# Side-chain swaps in a minibinder against a Neisseria periplasmic protein

The target is a periplasmic protein from Neisseria sp. 3986, possibly a single domain of it.

Target sequence: MKKTFTALLISAAAASPLAMAKDVNIAENTSGLPAAQVENIARAAMALGAKEPLVIQKSADGVRISGSDSAVCQVKLSQDANPKILNVSCKK

Starting binder sequence: NISEEELEEIAEEFFEQAAENNPDGKLSKETLEEVKDLFVELAKKKKLPKSTAINAILIFLGEYPGDNAKEELEEHIEKLG

In silico complex, binder last:
Amino acid sequence: MKKTFTALLISAAAASPLAMAKDVNIAENTSGLPAAQVENIARAAMALGAKEPLVIQKSADGVRISGSDSAVCQVKLSQDANPKILNVSCKK
Amino acid sequence: NISEEELEEIAEEFFEQAAENNPDGKLSKETLEEVKDLFVELAKKKKLPKSTAINAILIFLGEYPGDNAKEELEEHIEKLG
Repeated sequence: MKKTFTALLISAAAASPLAMAKDVNIAENTSGLPAAQVENIARAAMALGAKEPLVIQKSADGVRISGSDSAVCQVKLSQDANPKILNVSCKK
Repeated sequence: NISEEELEEIAEEFFEQAAENNPDGKLSKETLEEVKDLFVELAKKKKLPKSTAINAILIFLGEYPGDNAKEELEEHIEKLG
């Protein structure tokens, strides 16, 4: 059952090439957040100046995103079972 | 202040991703496009800083707007300074 085998490559084509073209290059993600939420905060960090690859790490009240260009973004999350983004702030 | 071109580019990217990530979602791509255009118009009118505009998009999309997305967006932006 090698899911990274050829069958997976064929099935990925059925999942849409456009979805693959939208992937953000994340070198490390230890946030534990759902993939869609990770994608949204990663795109926000990039829009605010962070460059791929990104490193996303869990922080005290959310996540911290580091770009390859020394940009650092802080994402504040709610304390719910379904965390919501409360704020994104970036500095270089 | 964010430039108009930069604001439109950012809004288009985020709203398009919301449509792609919401296949069972309550909003069509056409509705999201209308909400995107309204967001850009309102953000320009209020002259929001870039970081404020990006935060507004993220918070708004995270609320999963329903059929009243246009009114909800207007109300959300009115809360911003």

All structures and binding outcomes here are computed predictions, and none is measured experimentally.

## 1. Binder position 14

The first mutant has isoleucine in place of Phe14, a helix 1 residue that rests against the target's Arg43 and Ala44. Its predicted affinity trails that of the running best, here the starting design. No reliable bound arrangement emerges. A shorter, branched side chain may cover this helical surface less well than a flat ring.

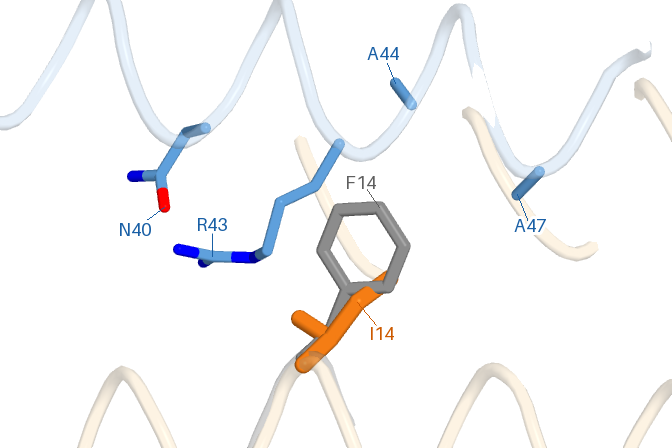
Isoleucine in place of Phe14, overlaid on the earlier pose near target Asn40, Arg43, Ala44 and Ala47, with the old side chain gray, the new one orange and target residues blue. Only one of the repeated predictions is pictured each time, with dashes for its possible hydrogen bonds; the description keeps to bonds found in a majority of the models.

## 2. Binder position 62

Aspartate goes in place of Gly62, which makes no lasting target contact from helix 3. Predicted binding is greatly improved, and this mutant becomes the running best. Asp62 hydrogen-bonds to the target's Gln37 and to the backbone of Ile85, against which it also packs. The binder shifts, bringing its Leu58 onto target Ile41. The carboxylate probably helps by bridging a target helix and loop that glycine cannot reach.

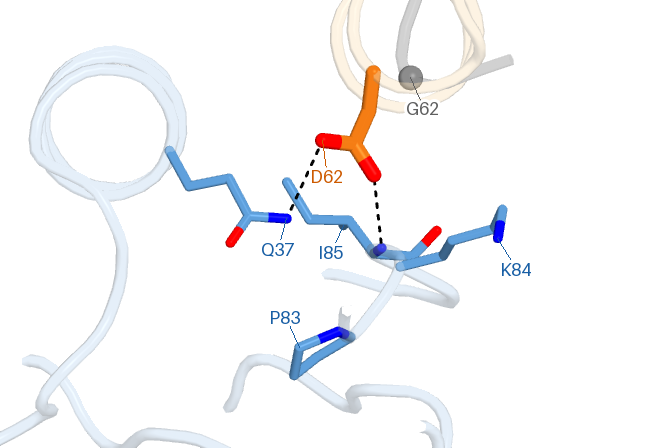
Aspartate in place of Gly62, with target Gln37, Pro83, Lys84 and Ile85.

## 3. Binder positions 13, 14 and 54

This mutant has tyrosine in place of both Glu13 and Phe14, and arginine in place of Ile54. On the target, Glu13 forms a salt bridge with Arg43, Phe14 contacts Asn40, Arg43 and Ala44, and Ile54 lies against Ala44, Ala47 and Leu48. The predicted binding outlook is strongly negative. The complex cannot be modelled with confidence. Losing a charge pair and pushing arginine into a nonpolar patch are both plausible costs, but the swaps are not separated.

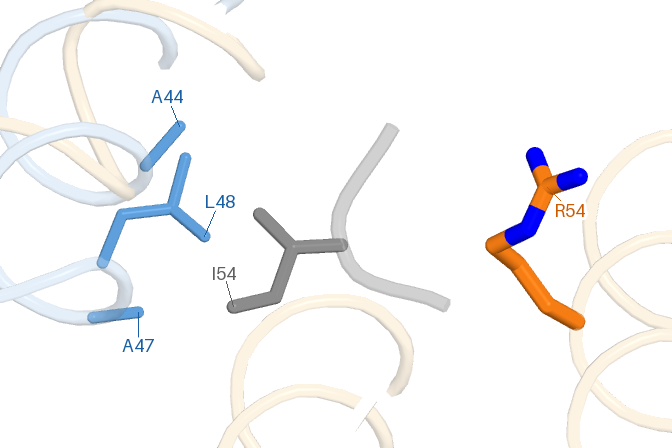
Arginine in place of Ile54, overlaid on the earlier pose near target Ala44, Ala47 and Leu48.

## 4. Binder positions 12, 14 and 20

Helix 1 receives phenylalanine in place of Glu12, alanine in place of Phe14 and asparagine in place of Glu20. Glu12 has no stable contact, Phe14 covers target Asn40, Arg43 and Ala44, and Glu20 pairs with target Lys22. With these swaps, the binder is predicted to hold the target far less firmly. Its placement is uncertain. Removing the ring and a salt bridge together may leave helix 1 poorly anchored.

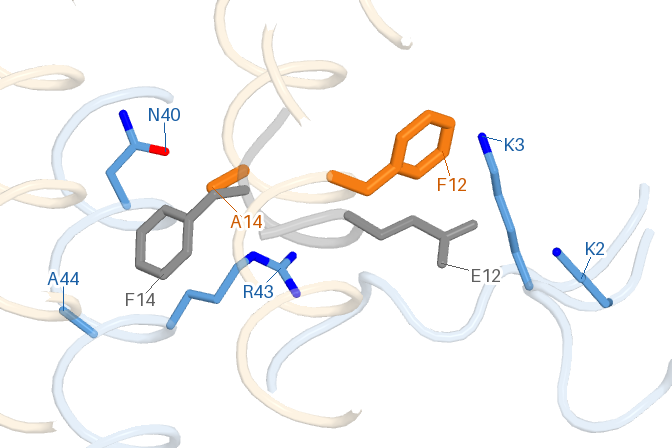
Phenylalanine in place of Glu12 and alanine in place of Phe14, overlaid on the earlier pose near target Lys2, Lys3, Asn40, Arg43 and Ala44.

## 5. Binder position 17

Glycine goes in place of Gln17, which hydrogen-bonds to target Glu39 and Arg43 from helix 1. Predicted affinity is roughly maintained, and the running best keeps Gln17. The binder repositions, and Gly17 only grazes those two residues. The lost hydrogen bonds apparently contribute little, or the shift compensates for them.

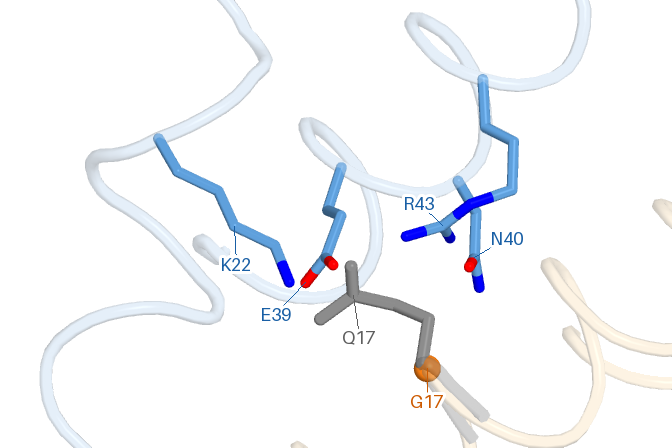
Glycine in place of Gln17, with target Lys22, Glu39, Asn40 and Arg43.

## 6. Binder position 14

The sole swap is tyrosine in place of Phe14, whose ring meets target Asn40, Arg43 and Ala44. The computed affinity falls below that of the running best. Tyr14 keeps these contacts and adds hydrogen bonds to the backbone of Asn40 and Ala44, but the binder's Leu58 loses contact with Ala44. Accommodating the hydroxyl may cost more in packing than the new bonds return.

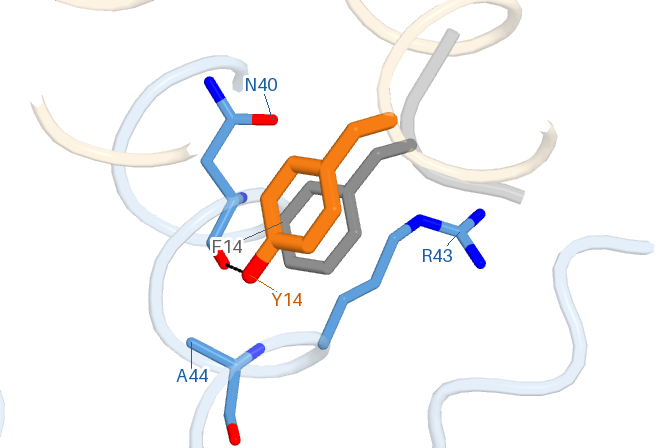
Tyrosine in place of Phe14, with target Asn40, Arg43 and Ala44.

## 7. Binder position 13

Isoleucine goes in place of Glu13, the helix 1 salt-bridge partner of target Arg43. Predicted binding is greatly weakened relative to the running best. The mutant has no dependable docked position. Isoleucine cannot balance the arginine's charge, which suggests that an acid here helps locate the helix.

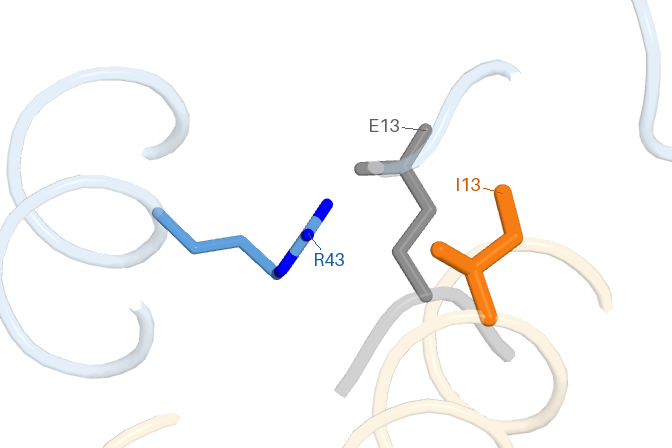
Isoleucine in place of Glu13, overlaid on the earlier pose near target Arg43.

## 8. Binder positions 41, 50 and 63

This mutant has arginine in place of Glu41 in helix 2, arginine in place of Lys50 in helix 3, and aspartate in place of the loop residue Glu63. In the running best, only Lys50 of these engages the target, hydrogen-bonding to the backbone of Ala47. The predicted outlook is strongly positive, and all three swaps are carried forward.

Arg50 keeps that bond, and Arg41 makes no lasting contact. Asp63 forms a salt bridge with target Lys84, a pairing that Glu63 has in the starting design but lacks after mutant 2. The shorter acid may suit the shifted binder, although no swap can be credited individually.

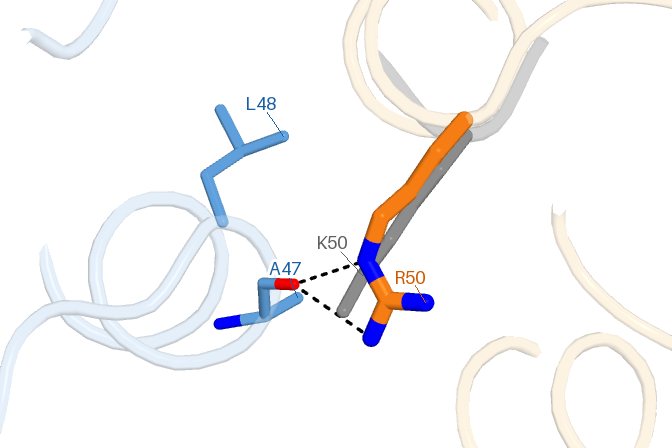
Arginine in place of Lys50, with target Ala47 and Leu48.

## 9. Binder positions 13, 14 and 67

The swaps are aspartate in place of Glu13, methionine in place of Phe14 and glutamate in place of Asp67. Glu13 pairs with target Arg43, Phe14 covers Arg43 and Ala44, and Asp67 sits in a loop without a stable target partner. The binder is expected to hold the target less firmly than the running best does. Asp13 preserves the salt bridge and Glu67 gains no contact, while Met14 packs only against Ala44. Reduced coverage of Arg43 is one possible cause.

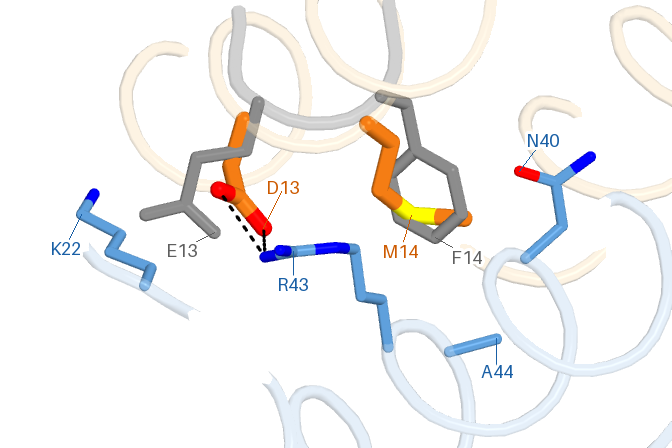
Aspartate in place of Glu13 and methionine in place of Phe14, with target Lys22, Asn40, Arg43 and Ala44.

## 10. Binder positions 13, 33 and 66

Aspartate in place of Glu13 comes with valine in place of Glu33 in helix 2 and glutamate in place of Gly66 in a loop. Only Glu13 has a steady target partner, Arg43. Predicted affinity decreases sharply against the running best. Asp13 hardly reaches Arg43, the binder's Gln17 stops packing against target Glu39, and neither other new residue engages the target. Since aspartate keeps the bridge in mutant 9, its shorter length is unlikely to be the whole explanation.

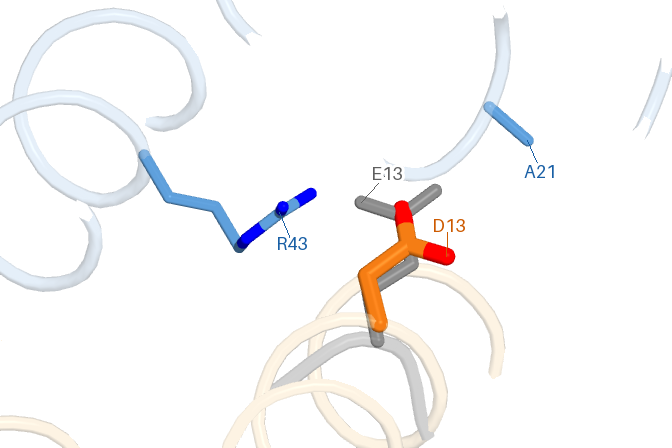
Aspartate in place of Glu13, with target Ala21 and Arg43.

## 11. Binder position 58

Asparagine goes in place of Leu58, which extends from helix 3 to target Asn40, Ile41, Ala44, Ile85 and Val88. The predicted affinity falls far short of that of the running best. No convincing complex is obtained. This pocket is largely nonpolar, so an amide would probably give up water without finding enough hydrogen-bond partners.

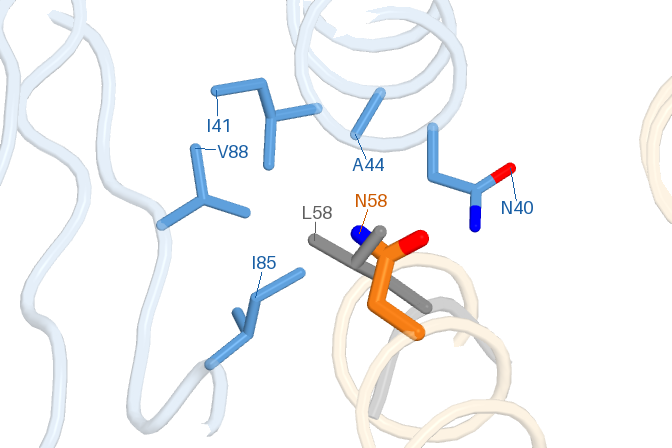
Asparagine in place of Leu58, overlaid on the earlier pose near target Asn40, Ile41, Ala44, Ile85 and Val88.

## 12. Binder position 51

Glutamate goes in place of Ser51, a helix 3 residue that only brushes target Leu48 and Val88. Predicted binding is essentially unchanged, and the swap is not retained. Glu51 packs against Leu48 and hydrogen-bonds to the backbone of target Cys90, while the binder's Arg50 also reaches Leu48. The cost of partly burying a charge may offset these additions.

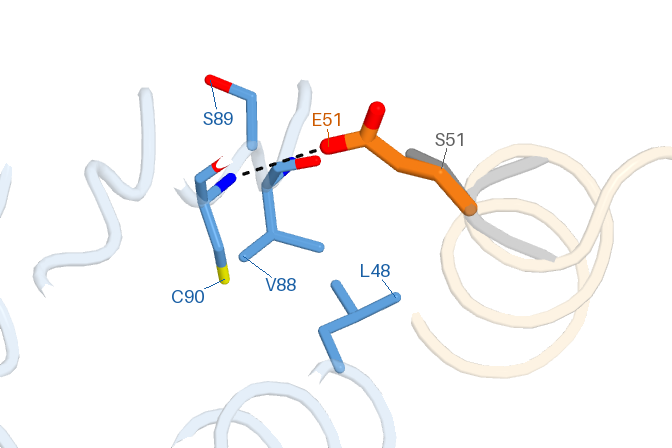
Glutamate in place of Ser51, with the old binder overlaid on the new pose near target Leu48, Val88, Ser89 and Cys90.

## 13. Binder position 43

This mutant has valine in place of Ala43, a helix 2 residue with no lasting target contact. The predicted outlook is neutral, so the running best stands. Val43 likewise stays off the interface, which probably explains the tolerance. The binder's Glu13 gains a contact with target Lys22 without evident benefit.

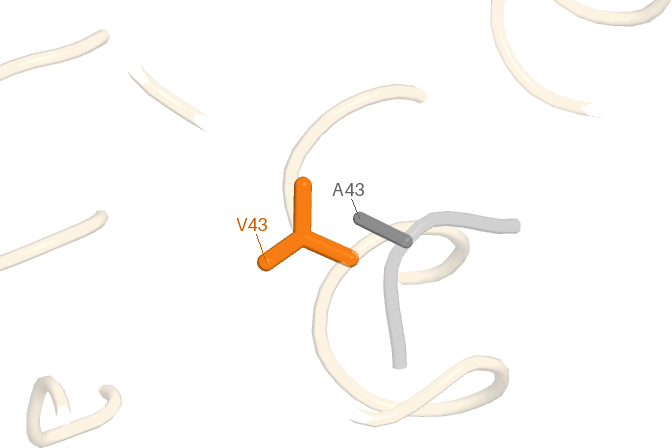
Valine in place of Ala43, with no target residue near enough to draw.

## 14. Binder positions 17, 20 and 50

The swaps are glutamate in place of Gln17, tyrosine in place of Glu20 and alanine in place of Arg50. On the target, Gln17 hydrogen-bonds to Glu39 and Arg43, Glu20 now only grazes Met20, and Arg50 bonds to the Ala47 backbone. The modelled binder holds the target much less firmly than the running best does.

Glu17 forms a salt bridge with Arg43 but sits close to the like-charged Glu39, while Tyr20 and Ala50 make no steady contact. Because glycine is tolerated at 17, repulsion is a likelier cost there than lost hydrogen bonds. Losing the bond to Ala47 may also contribute.

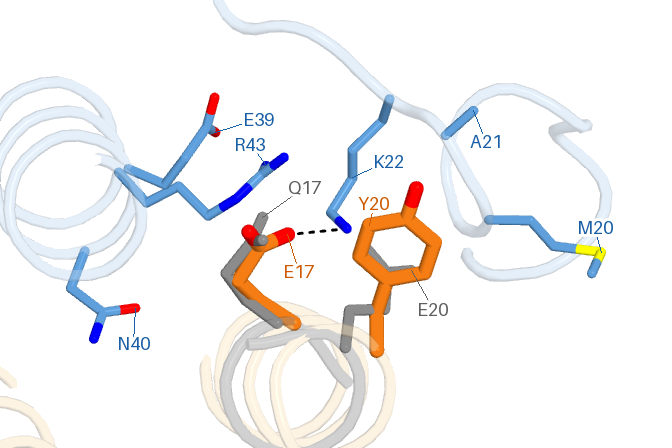
Glutamate in place of Gln17 and tyrosine in place of Glu20, with the old binder overlaid on the new pose near target Met20, Lys22, Glu39 and Arg43.

## 15. Binder positions 14, 20 and 21

Helix 1 receives histidine in place of Phe14, lysine in place of Glu20 and valine in place of Asn21. Phe14 covers target Arg43 and Ala44, Glu20 skims Met20, and Asn21 rests on Ala36. Predicted affinity drops steeply relative to the running best. His14 packs only against Arg43, Lys20 finds no partner, and Val21 stays on Ala36. The binder's Glu13 also loses its salt bridge, so a loosened hold around Arg43 and Ala44 may be responsible.

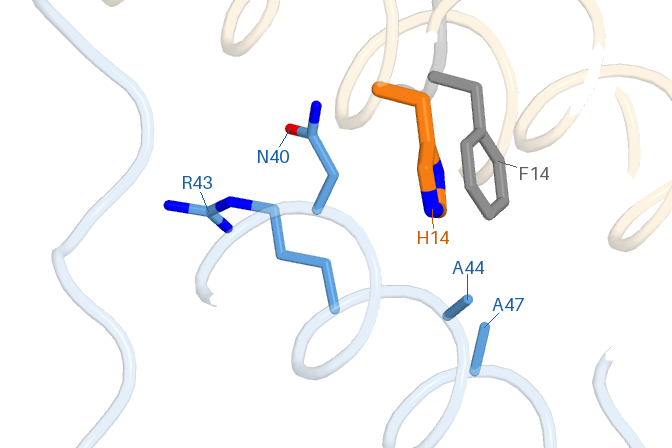
Histidine in place of Phe14, with target Asn40, Arg43, Ala44 and Ala47.

## 16. Binder position 33

The only swap is valine in place of Glu33, which has no stable target contact from helix 2. The computed affinity trails that of the running best by a wide margin. Val33 also stays clear of the target, yet the salt bridge between binder Glu13 and target Arg43 disappears. Local contacts do not explain this, though valine's weaker helix preference might disturb the fold. The same swap could account for the result of mutant 10.

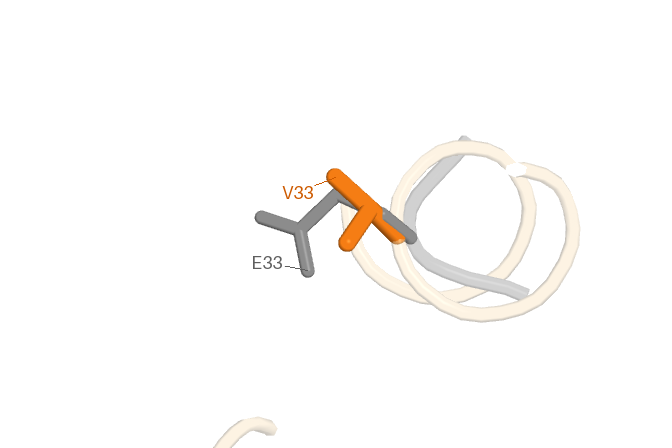
Valine in place of Glu33, with no target residue near enough to draw.

## The final design and what the target favors

The best design overall is mutant 8, which differs from the start at Arg41, Arg50, Asp62 and Asp63. It is predicted to bind far better than the starting design, through a confidently modelled interface.

Final binder sequence: NISEEELEEIAEEFFEQAAENNPDGKLSKETLEEVKDLFVRLAKKKKLPRSTAINAILIFLDDYPGDNAKEELEEHIEKLG

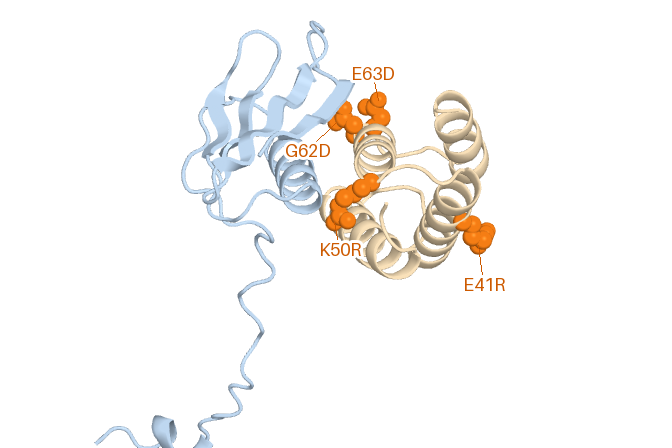
The final complex, with the target pale blue, the binder pale orange and side chains that differ from the start as orange spheres.

The predictions favor a nonpolar center, with binder Leu58 in the pocket lined by target Ile41, Ala44, Ile85 and Val88, and Ile54 against Ala44, Ala47 and Leu48. Binder position 14 prefers phenylalanine over Arg43 and Ala44, as every mutant that replaces it fares worse.

Around this center, they favor an acid at binder position 13 for target Arg43 and aspartate at 62 for Gln37 and the Ile85 backbone. Asp63, paired with target Lys84, and Arg50, bonded to the Ala47 backbone, are supported only jointly with Arg41. Binder Asn55 and Ile59 contact the target's strand around Asn87 but are untested.

Binder positions 17, 43 and 51 each tolerate a swap. The predictions argue against a polar residue at 58, loss of the acid at 13, valine at 33 and, less certainly, arginine at 54 or an acid facing target Glu39. Added hydrogen bonds alone do not ensure better predicted binding, particularly when they come at the expense of packing.